# An antibody Fv against a kinesin light chain

The surface this antibody covered was a proline-rich loop, its flanking helices and a neighbouring loop on the kinesin light chain of Rotaria sordida.

Target: MGDYSKALEFYENSLKIREKALSPNHPSLATSYNNIGEVYRNMGDYSKALEFHEKSLKIREKALPPNHPDLAMSYNNIGAVYNNMGDYSKALEFYEKAHKIKEKALPPNHPELAISYGNIGQVYNNMGN

Starting Fv: VH: EVQLVESGGGLVKPGGSLKLSCAASGFTFSDYAMSWVRQTPEKRLEWVAMINDDGDRKYYPDSVKGRFTISRDNAKNTLYLQMSSLRSEDTAMYYCARFKLPSGFDYWGQGTLVTVSS VL: DIQMTQSPASQSASLGESVTITCLASQTIEQYVAWYQQKPGKSPQLLIYAASNLADGVPSRFSGSGSGTKFSFKISSLQAEDFVSYYCQQTYMFPLTFGGGTKLEIK

In silico complex, binder last:
Amino acid sequence: MGDYSKALEFYENSLKIREKALSPNHPSLATSYNNIGEVYRNMGDYSKALEFHEKSLKIREKALPPNHPDLAMSYNNIGAVYNNMGDYSKALEFYEKAHKIKEKALPPNHPELAISYGNIGQVYNNMGN
Amino acid sequence: EVQLVESGGGLVKPGGSLKLSCAASGFTFSDYAMSWVRQTPEKRLEWVAMINDDGDRKYYPDSVKGRFTISRDNAKNTLYLQMSSLRSEDTAMYYCARFKLPSGFDYWGQGTLVTVSS
Amino acid sequence: DIQMTQSPASQSASLGESVTITCLASQTIEQYVAWYQQKPGKSPQLLIYAASNLADGVPSRFSGSGSGTKFSFKISSLQAEDFVSYYCQQTYMFPLTFGGGTKLEIK
């Protein structure tokens, strides 16, 4: 508990400064929300993890051009939260969205595609089939 | 070879409307985000609209938001720009451009001229 | 909005010389910079993307560097066909914005 509490304190202070200094859809705000979402996921608070990751994704969808790698990161992070929760249908949905972006941006044998396939495979393995 | 051919430009009065078209060939059109970029008489380049590959997301700068609408017909390999409430500052060469990160605007058409003058 | 301040606006040089054009972004854009060449009466053509990568078919005398807010575009051993206009552009976030351009003229 000690390190997560400190992590949240500093990330929330960073977010407060950015909210006052930056426009509402600035990508740095999405980074702050993403970081907070990951701390909550590591703590096992999946409800709050989803809340912050979805705030991050909303900003990135508005601010970033199509197929930006940070969009894939947001989809991947949401998929990971759903996988931790055991909602494998939702986990697959978001992992496949991340994979689609990577397929369009990367050559066919790129290592990031292998990681993306691995994430999807892990969800199927968790389903027990 | 990638080919982008714009049409529909012309002379229009302030407050008028025009619809631009861009015919695409030489690539799988439905796999790419597409954009309109304009060049003013002063040679400044300005991004004016972007649409993602399946057309469910559209993006505009504040200067044209509410007046311009980007659209695409993936069955016809065609990109459109509906312009309304045109102003003299909209006078420019309008280019159709293909967009893909990390490259940016990797292919451009030849442009179609829009002149807004009384 | 991210302003791209491109300098110089014009530059004279001789064949065989090297020139450097710069763009300053008003805030960090990481490496999301593209450089375009535009010949008179023609549309822009992509030369450099992601700050330092050559687009396909672009001669190696063109190069780019930088990250964050400061970016450079260099042409080594200038050829006659290089005396045209050049633009930088950020591809980091909407609205996408271009530098004001640099016209390169033969001396």
């Amino acid at each position: 508990m000690g390190d997560y509490s400190k992590a949240l304190e500093f990330y929330e202070n960073s977010l407060k400064i950015r909210e006052k200094a930056l426009s509402p859809n600035h990508p740095s705000l999405a980074t702050s929300y993403n970081n907070i979402g990951e701390v909550y996921r590591n703590m096992g608070d999946y409800s709050k993890a989803l809340e912050f990751h979805e705030k991050s994704l909303k900003i990135r969808e508005k601010a970033l051009p199509p197929n930006h790698p940070d969009l894939a990161m947001s989809y991947n992070n949401i998929g990971a939260v759903y996988n931790n929760m055991g909602d494998y249908s939702k986990a697959l949905e978001f992992y496949e969205k991340a994979h689609k972006i990577k397929e369009k941006a990367l050559p066919p044998n790129h290592p990031e595609l292998a990681i993306s396939y691995g994430n999807i495979g892990q969800v199927y393995n968790n389903m027990g089939n | 070879e990638v080919q982008l051919v714009e049409s529909g430009g012309g002379l229009v009065k302030p407050g008028g409307s025009l619809k631009l078209s861009c015919a695409a060939s030489g690539f799988t059109f439905s796999d790419y985000a597409m954009s309109w970029v304009r060049q003013t008489p002063e040679k400044r380049l300005e991004w004016v609209a972007m649409i993602n590959d399946d057309g469910d997301r559209k993006y505009y700068p504040d200067s044209v938001k509410g007046r311009f609408t980007i659209s695409r017909d993936n069955a016809k390999n065609t990109l459109y720009l509906q312009m309304s409430s045109l102003r003299s500052e909209d006078t420019a060469m309008y280019y159709c451009a293909r967009f893909k990160l990390p490259s940016g605007f990797d292919y451009w058409g030849q442009g179609t001229l829009v002149t807004v003058s009384s | 909005d991210i302003q791209m301040t491109q300098s110089p606006a014009s530059q004279s040089a001789s064949l065989g010389e090297s020139v450097t054009i710069t763009c300053l972004a008003s805030q960090t854009i990481e490496q999301y910079v593209a450089w375009y060449q535009q010949k008179p009466g023609k549309s822009p053509q992509l030369l450099i993307y992601a700050a330092s990568n050559l687009a396909d078919g672009v001669p190696s005398r063109f190069s780019g560097s930088g990250s964050g807010t400061k970016f450079s575009f260099k042409i080594s051993s200038l050829q006659a066909e290089d005396f045209v206009s050049y633009y930088c552009q950020q591809t980091y976030m909407f609205p996408l914005t271009f530098g004001g351009g640099t016209k390169l003229e033969i001396k």

Nothing was measured: every structure was predicted, and every verdict on binding was drawn from those models. Numbering ran sequentially along each chain, and residues without a VH or VL label belonged to the target. Each variant was built on the incumbent, the best design so far, and compared with it.

## VH F to W at position 99, L to W at position 101

Two tryptophans in CDR-H3 were predicted to stabilize the complex. VH F99 had rested on P65, whereas tryptophan also covered P66 and hydrogen-bonded to its backbone. VH L101 had contacted H68, and its replacement reached N67 and P69 too. Broad rings suit exposed prolines, although neither swap could take sole credit. This variant became the incumbent.

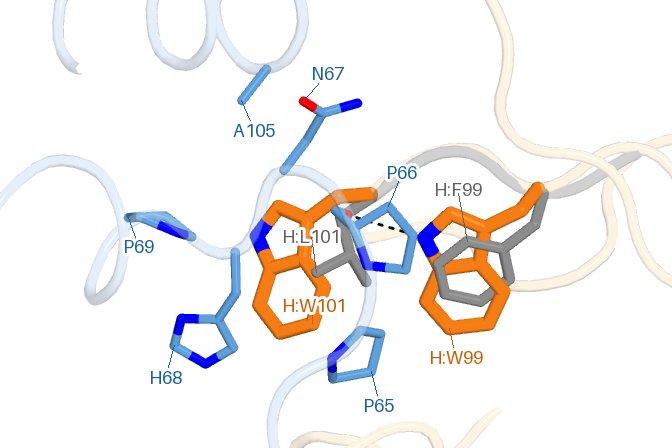
VH F99W and L101W beside target P65 to P69, with old side chains gray, new ones orange and target residues blue. Each close-up shows one of several predicted models, with close polar atoms joined by dashes; the text counts only contacts that most of the models share.

## VH D to T at position 53, W to F at position 99

Threonine with phenylalanine brought a large predicted loss. In CDR-H2, VH D53 had formed salt bridges with the target's K100 and K104, but uncharged threonine only grazed K104. VH F99 still covered both prolines but, lacking a ring NH, lost the hydrogen bond. The incumbent stayed.

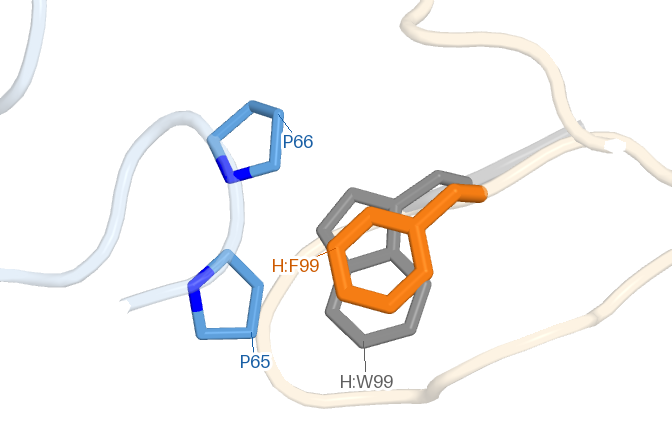
VH W99F beside target P65 and P66.

## VH D to E at position 53, W to M at position 101; VL Q to E at position 27

These three swaps were predicted to be beneficial. The longer VH E53 gave up the target's K100, kept the K104 salt bridge and hydrogen-bonded to N67. VH M101 held N67 and H68 but not P69. In CDR-L1, VL E27 retained glutamine's hydrogen bond to H26 and added packing there. Their contributions could not be separated, and all three entered the incumbent.

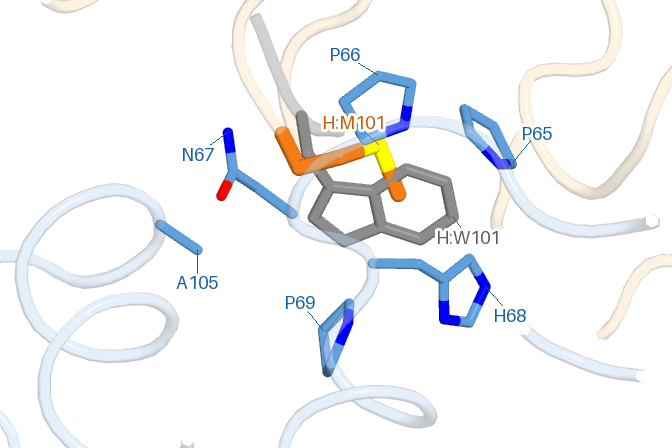
VH W101M beside target N67, H68 and P69.

## VH E to Q at position 53, W to L at position 99

Glutamine and leucine together were predicted to be severely deleterious. The variant could not be placed reliably, leaving no new contacts to read. Plausibly it missed both the charge facing K104 and the ring against P65 and P66. It was discarded.

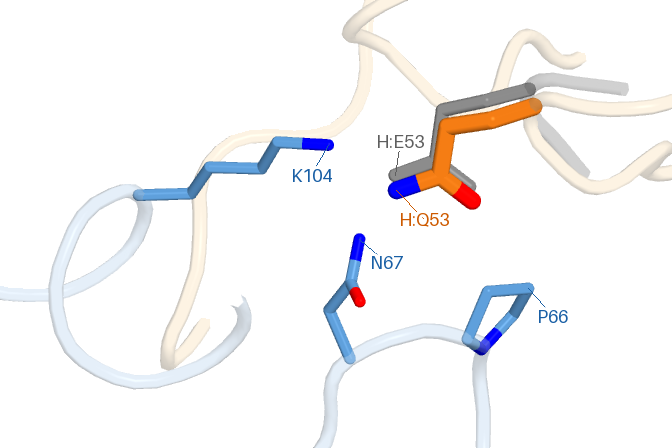
VH E53Q near target P66, N67 and K104.

## VL T to I at position 91, Y to D at position 92

This pair in CDR-L3 gave a predicted gain. VL Y92 had leaned on P27; aspartate instead hydrogen-bonded to H68 through both side chain and backbone, a carboxylate being a natural partner for histidine. VL I91, like threonine, made only glancing contact. Elsewhere, VL L96 met P65 and VH M101 reached P69. Both swaps were carried forward.

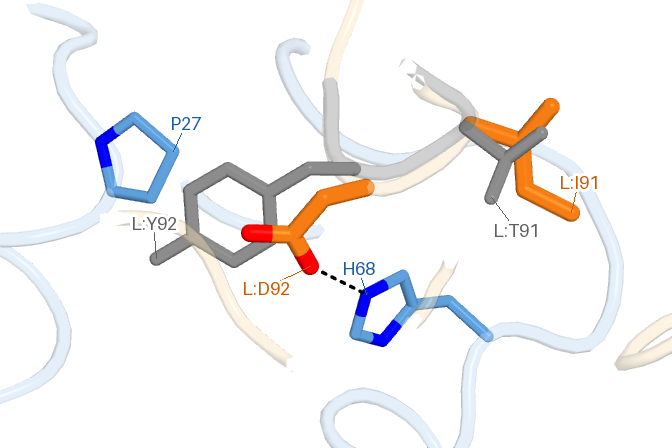
VL T91I and Y92D near target P27 and H68.

## VH W to L at position 99; VL D to Y at position 92

Leucine with the restored tyrosine was predicted to destabilize the complex. VH L99 merely brushed the prolines that tryptophan had covered, and lost the bond to P66. VL Y92 returned to P27, abandoning the hydrogen bonds to H68. Either change could have accounted for the decline, and neither was kept.

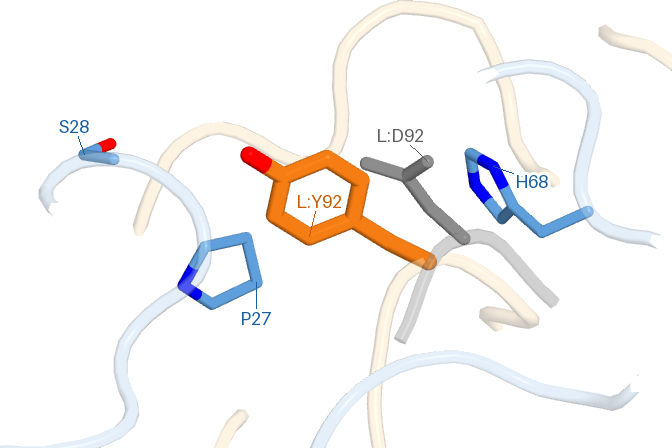
VL D92Y near target P27, S28 and H68.

## VL I to F at position 91, F to W at position 94

Enlarging these CDR-L3 residues was predicted to be very harmful. VL F91 remained marginal to the interface. VL W94 preserved phenylalanine's backbone bond to A63 and its packing on A63 through P65, adding P66 and a hydrogen bond to the L64 backbone. Farther off, VH D31 lost its bond to K104 and VH R57 its packing on E61. The local contacts did not explain so large a drop, and the incumbent stood.

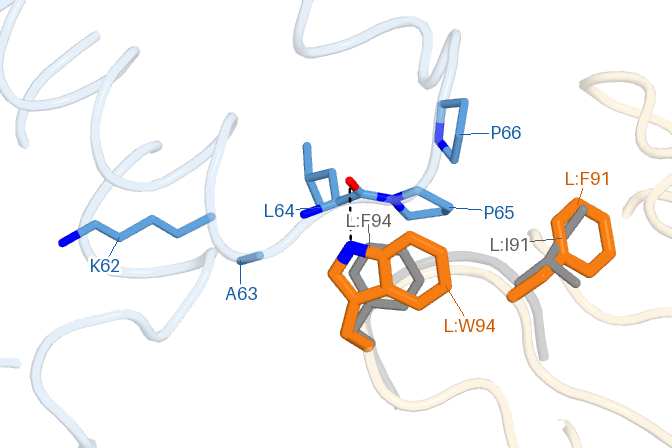
VL I91F and F94W beside target K62 to P66.

## VH D to Y at position 31, E to R at position 53; VL F to W at position 94

The triple swap produced a heavy predicted loss, with no trustworthy binding arrangement. VH D31, in CDR-H1, had bonded to K104 through its backbone. Arginine at VH 53 may have repelled that same lysine, but the accompanying swaps, including tryptophan where VL F94 had lain on the loop, clouded the blame. None was retained.

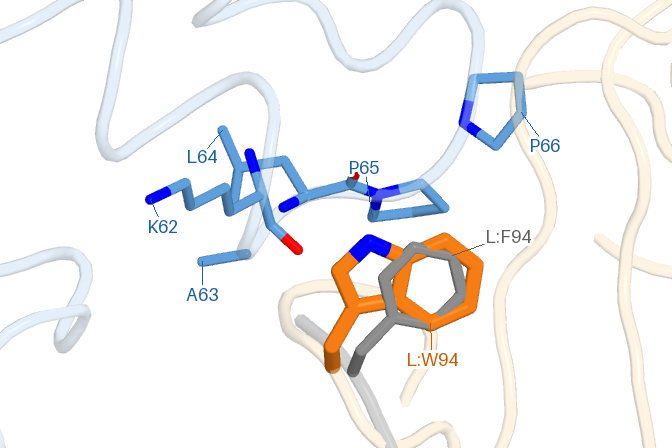
VL F94W beside target K62 to P66, with the variant overlaid on the earlier design's pose.

## VH E to D at position 53, M to I at position 101

Aspartate with isoleucine was predicted to be strongly deleterious. VH D53 bridged the target's K100 and K104 again but lost N67. VH I101 exchanged H68 for A105, while VL Y32 also left H68 and VH K100 lost its bond to the K104 backbone. Preserving the charge apparently did not suffice, and the incumbent remained.

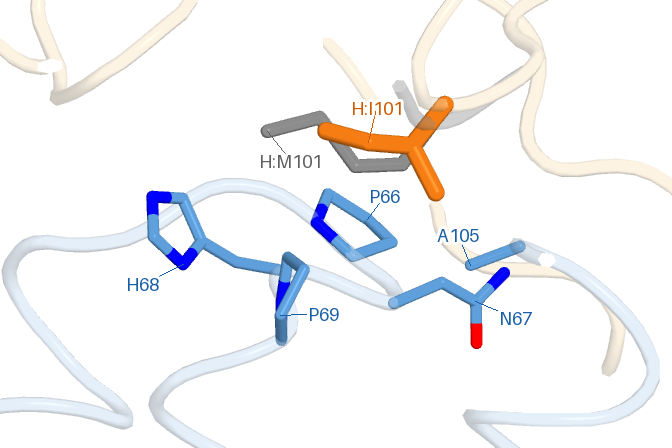
VH M101I near target N67, H68, P69 and A105.

## VH R to K at position 57, W to F at position 99

Lysine and phenylalanine were predicted to be roughly neutral. In CDR-H2, VH K57 kept arginine's salt bridge to E61 without its packing. VH F99 held P65 but released P66. Phenylalanine thus seemed tolerable, hinting that threonine at VH 53 had driven its earlier pairing's loss, though the backgrounds differed. The incumbent was unchanged.

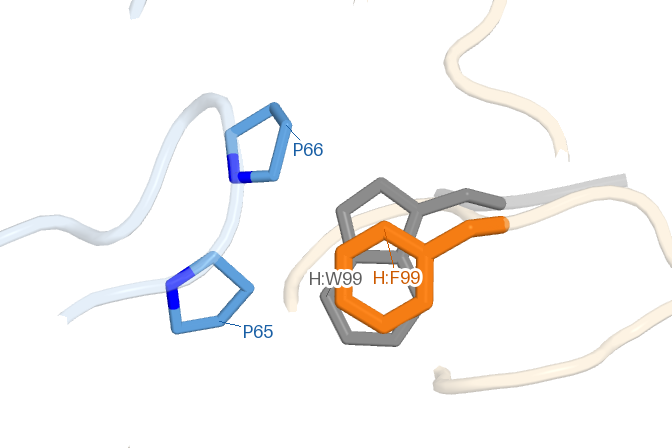
VH W99F beside target P65 and P66.

## VH N to L at position 52; VL D to I at position 92

Two hydrophobic replacements were predicted to destabilize the complex sharply, and the model found no dependable placement. VH N52, in CDR-H2, had only skimmed P66, while VL D92 had bonded to H68. Isoleucine's side chain could not make such a bond, a possible cause that was not isolated. The variant was dropped.

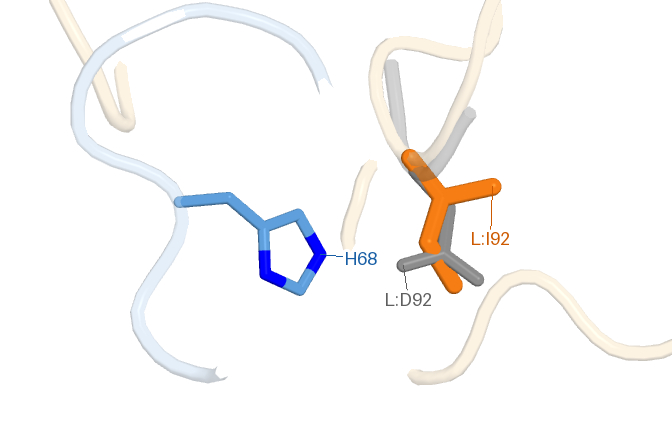
VL D92I near target H68.

## VH M to I at position 101; VL F to L at position 94

Isoleucine paired with leucine was predicted to be harmful. VH I101 kept methionine's partners this time and added A105, and VL L94 matched phenylalanine's contacts. However, VH D31 and VH K100 both lost hydrogen bonds to K104, suggesting that the new shapes seated the Fv less well. The incumbent held.

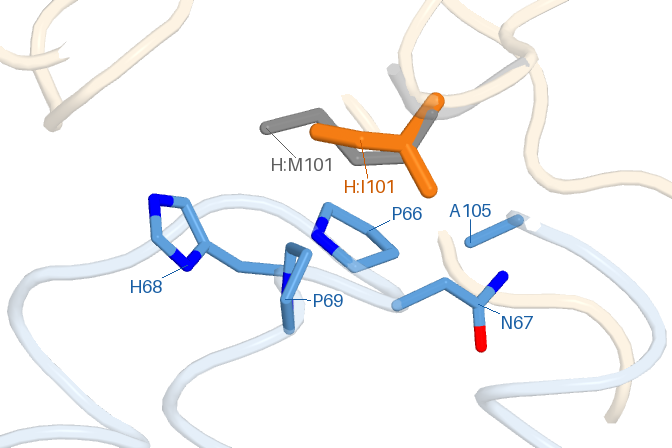
VH M101I near target N67, H68, P69 and A105.

## VH P to G at position 102; VL F to L at position 94

Glycine with leucine yielded a predicted loss. VH P102, in CDR-H3, had rested on A105; glycine made no lasting contact and may have loosened the loop. VL L94 again kept its partners, but VH K100 lost K104 and VL Y32 came away from H68. Neither swap survived.

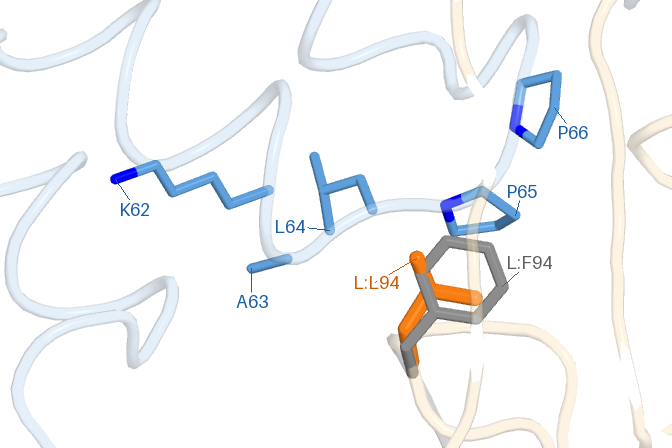
VL F94L beside target K62 to P66.

## VH P to I at position 102; VL I to A at position 91

Isoleucine and alanine were predicted to be highly deleterious. VH I102 hardly reached A105, where proline had packed, and VL A91 lost isoleucine's faint contact with H68. The bonds from VH D31 and VH K100 to K104 vanished, as did VL L96's packing on P65. Perhaps the swapped residues had been supporting their loops. The incumbent stayed.

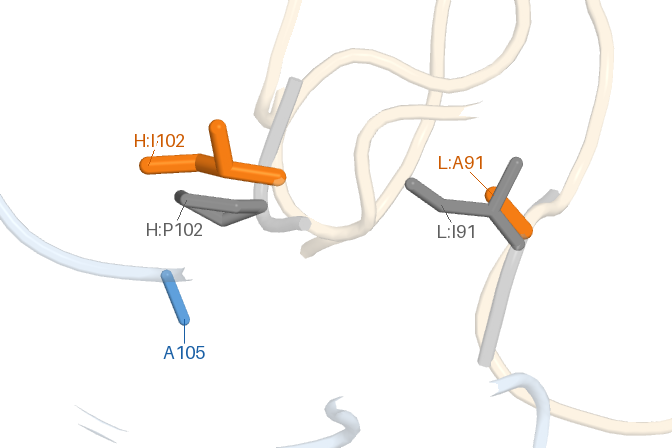
VH P102I and VL I91A, shown with target A105.

## What this target wanted from a binder

The best design was the fifth variant, carrying VH E53, W99 and M101 with VL E27, I91 and D92. Its interface was confidently modelled, and it represented a large predicted gain over the start.

Final Fv: VH: EVQLVESGGGLVKPGGSLKLSCAASGFTFSDYAMSWVRQTPEKRLEWVAMINEDGDRKYYPDSVKGRFTISRDNAKNTLYLQMSSLRSEDTAMYYCARWKMPSGFDYWGQGTLVTVSS VL: DIQMTQSPASQSASLGESVTITCLASETIEQYVAWYQQKPGKSPQLLIYAASNLADGVPSRFSGSGSGTKFSFKISSLQAEDFVSYYCQQIDMFPLTFGGGTKLEIK

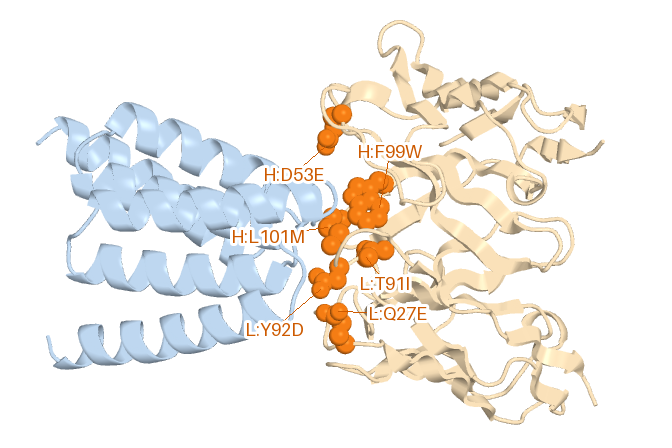
The whole final complex, with the target pale blue, the binder pale orange and side chains differing from the start as orange spheres.

Although swaps were never tested singly, the predictions favored aromatic cover for the central loop: tryptophan, or possibly phenylalanine, at VH 99 against the prolines, and phenylalanine at VL 94 along A63 to P65. VH A33, M50 and Y59 surrounded P66. They also favored methionine at VH 101 across N67 to P69, proline at VH 102 against A105, and isoleucine at VL 91.

Around that core, the models preferred matched polar groups: glutamate at VH 53 for K104 and N67, aspartate at VL 92 for H68, glutamate at VL 27 for H26, and a positive charge at VH 57 for E61.

The predictions argued against removing the acids at VH 53 or VL 92, leucine at VH 99, isoleucine at VH 101, and the replacements tried for VH P102, VL I91 and VL F94. Extra local contacts did not ensure a predicted gain, particularly when hydrogen bonds to K104 disappeared elsewhere.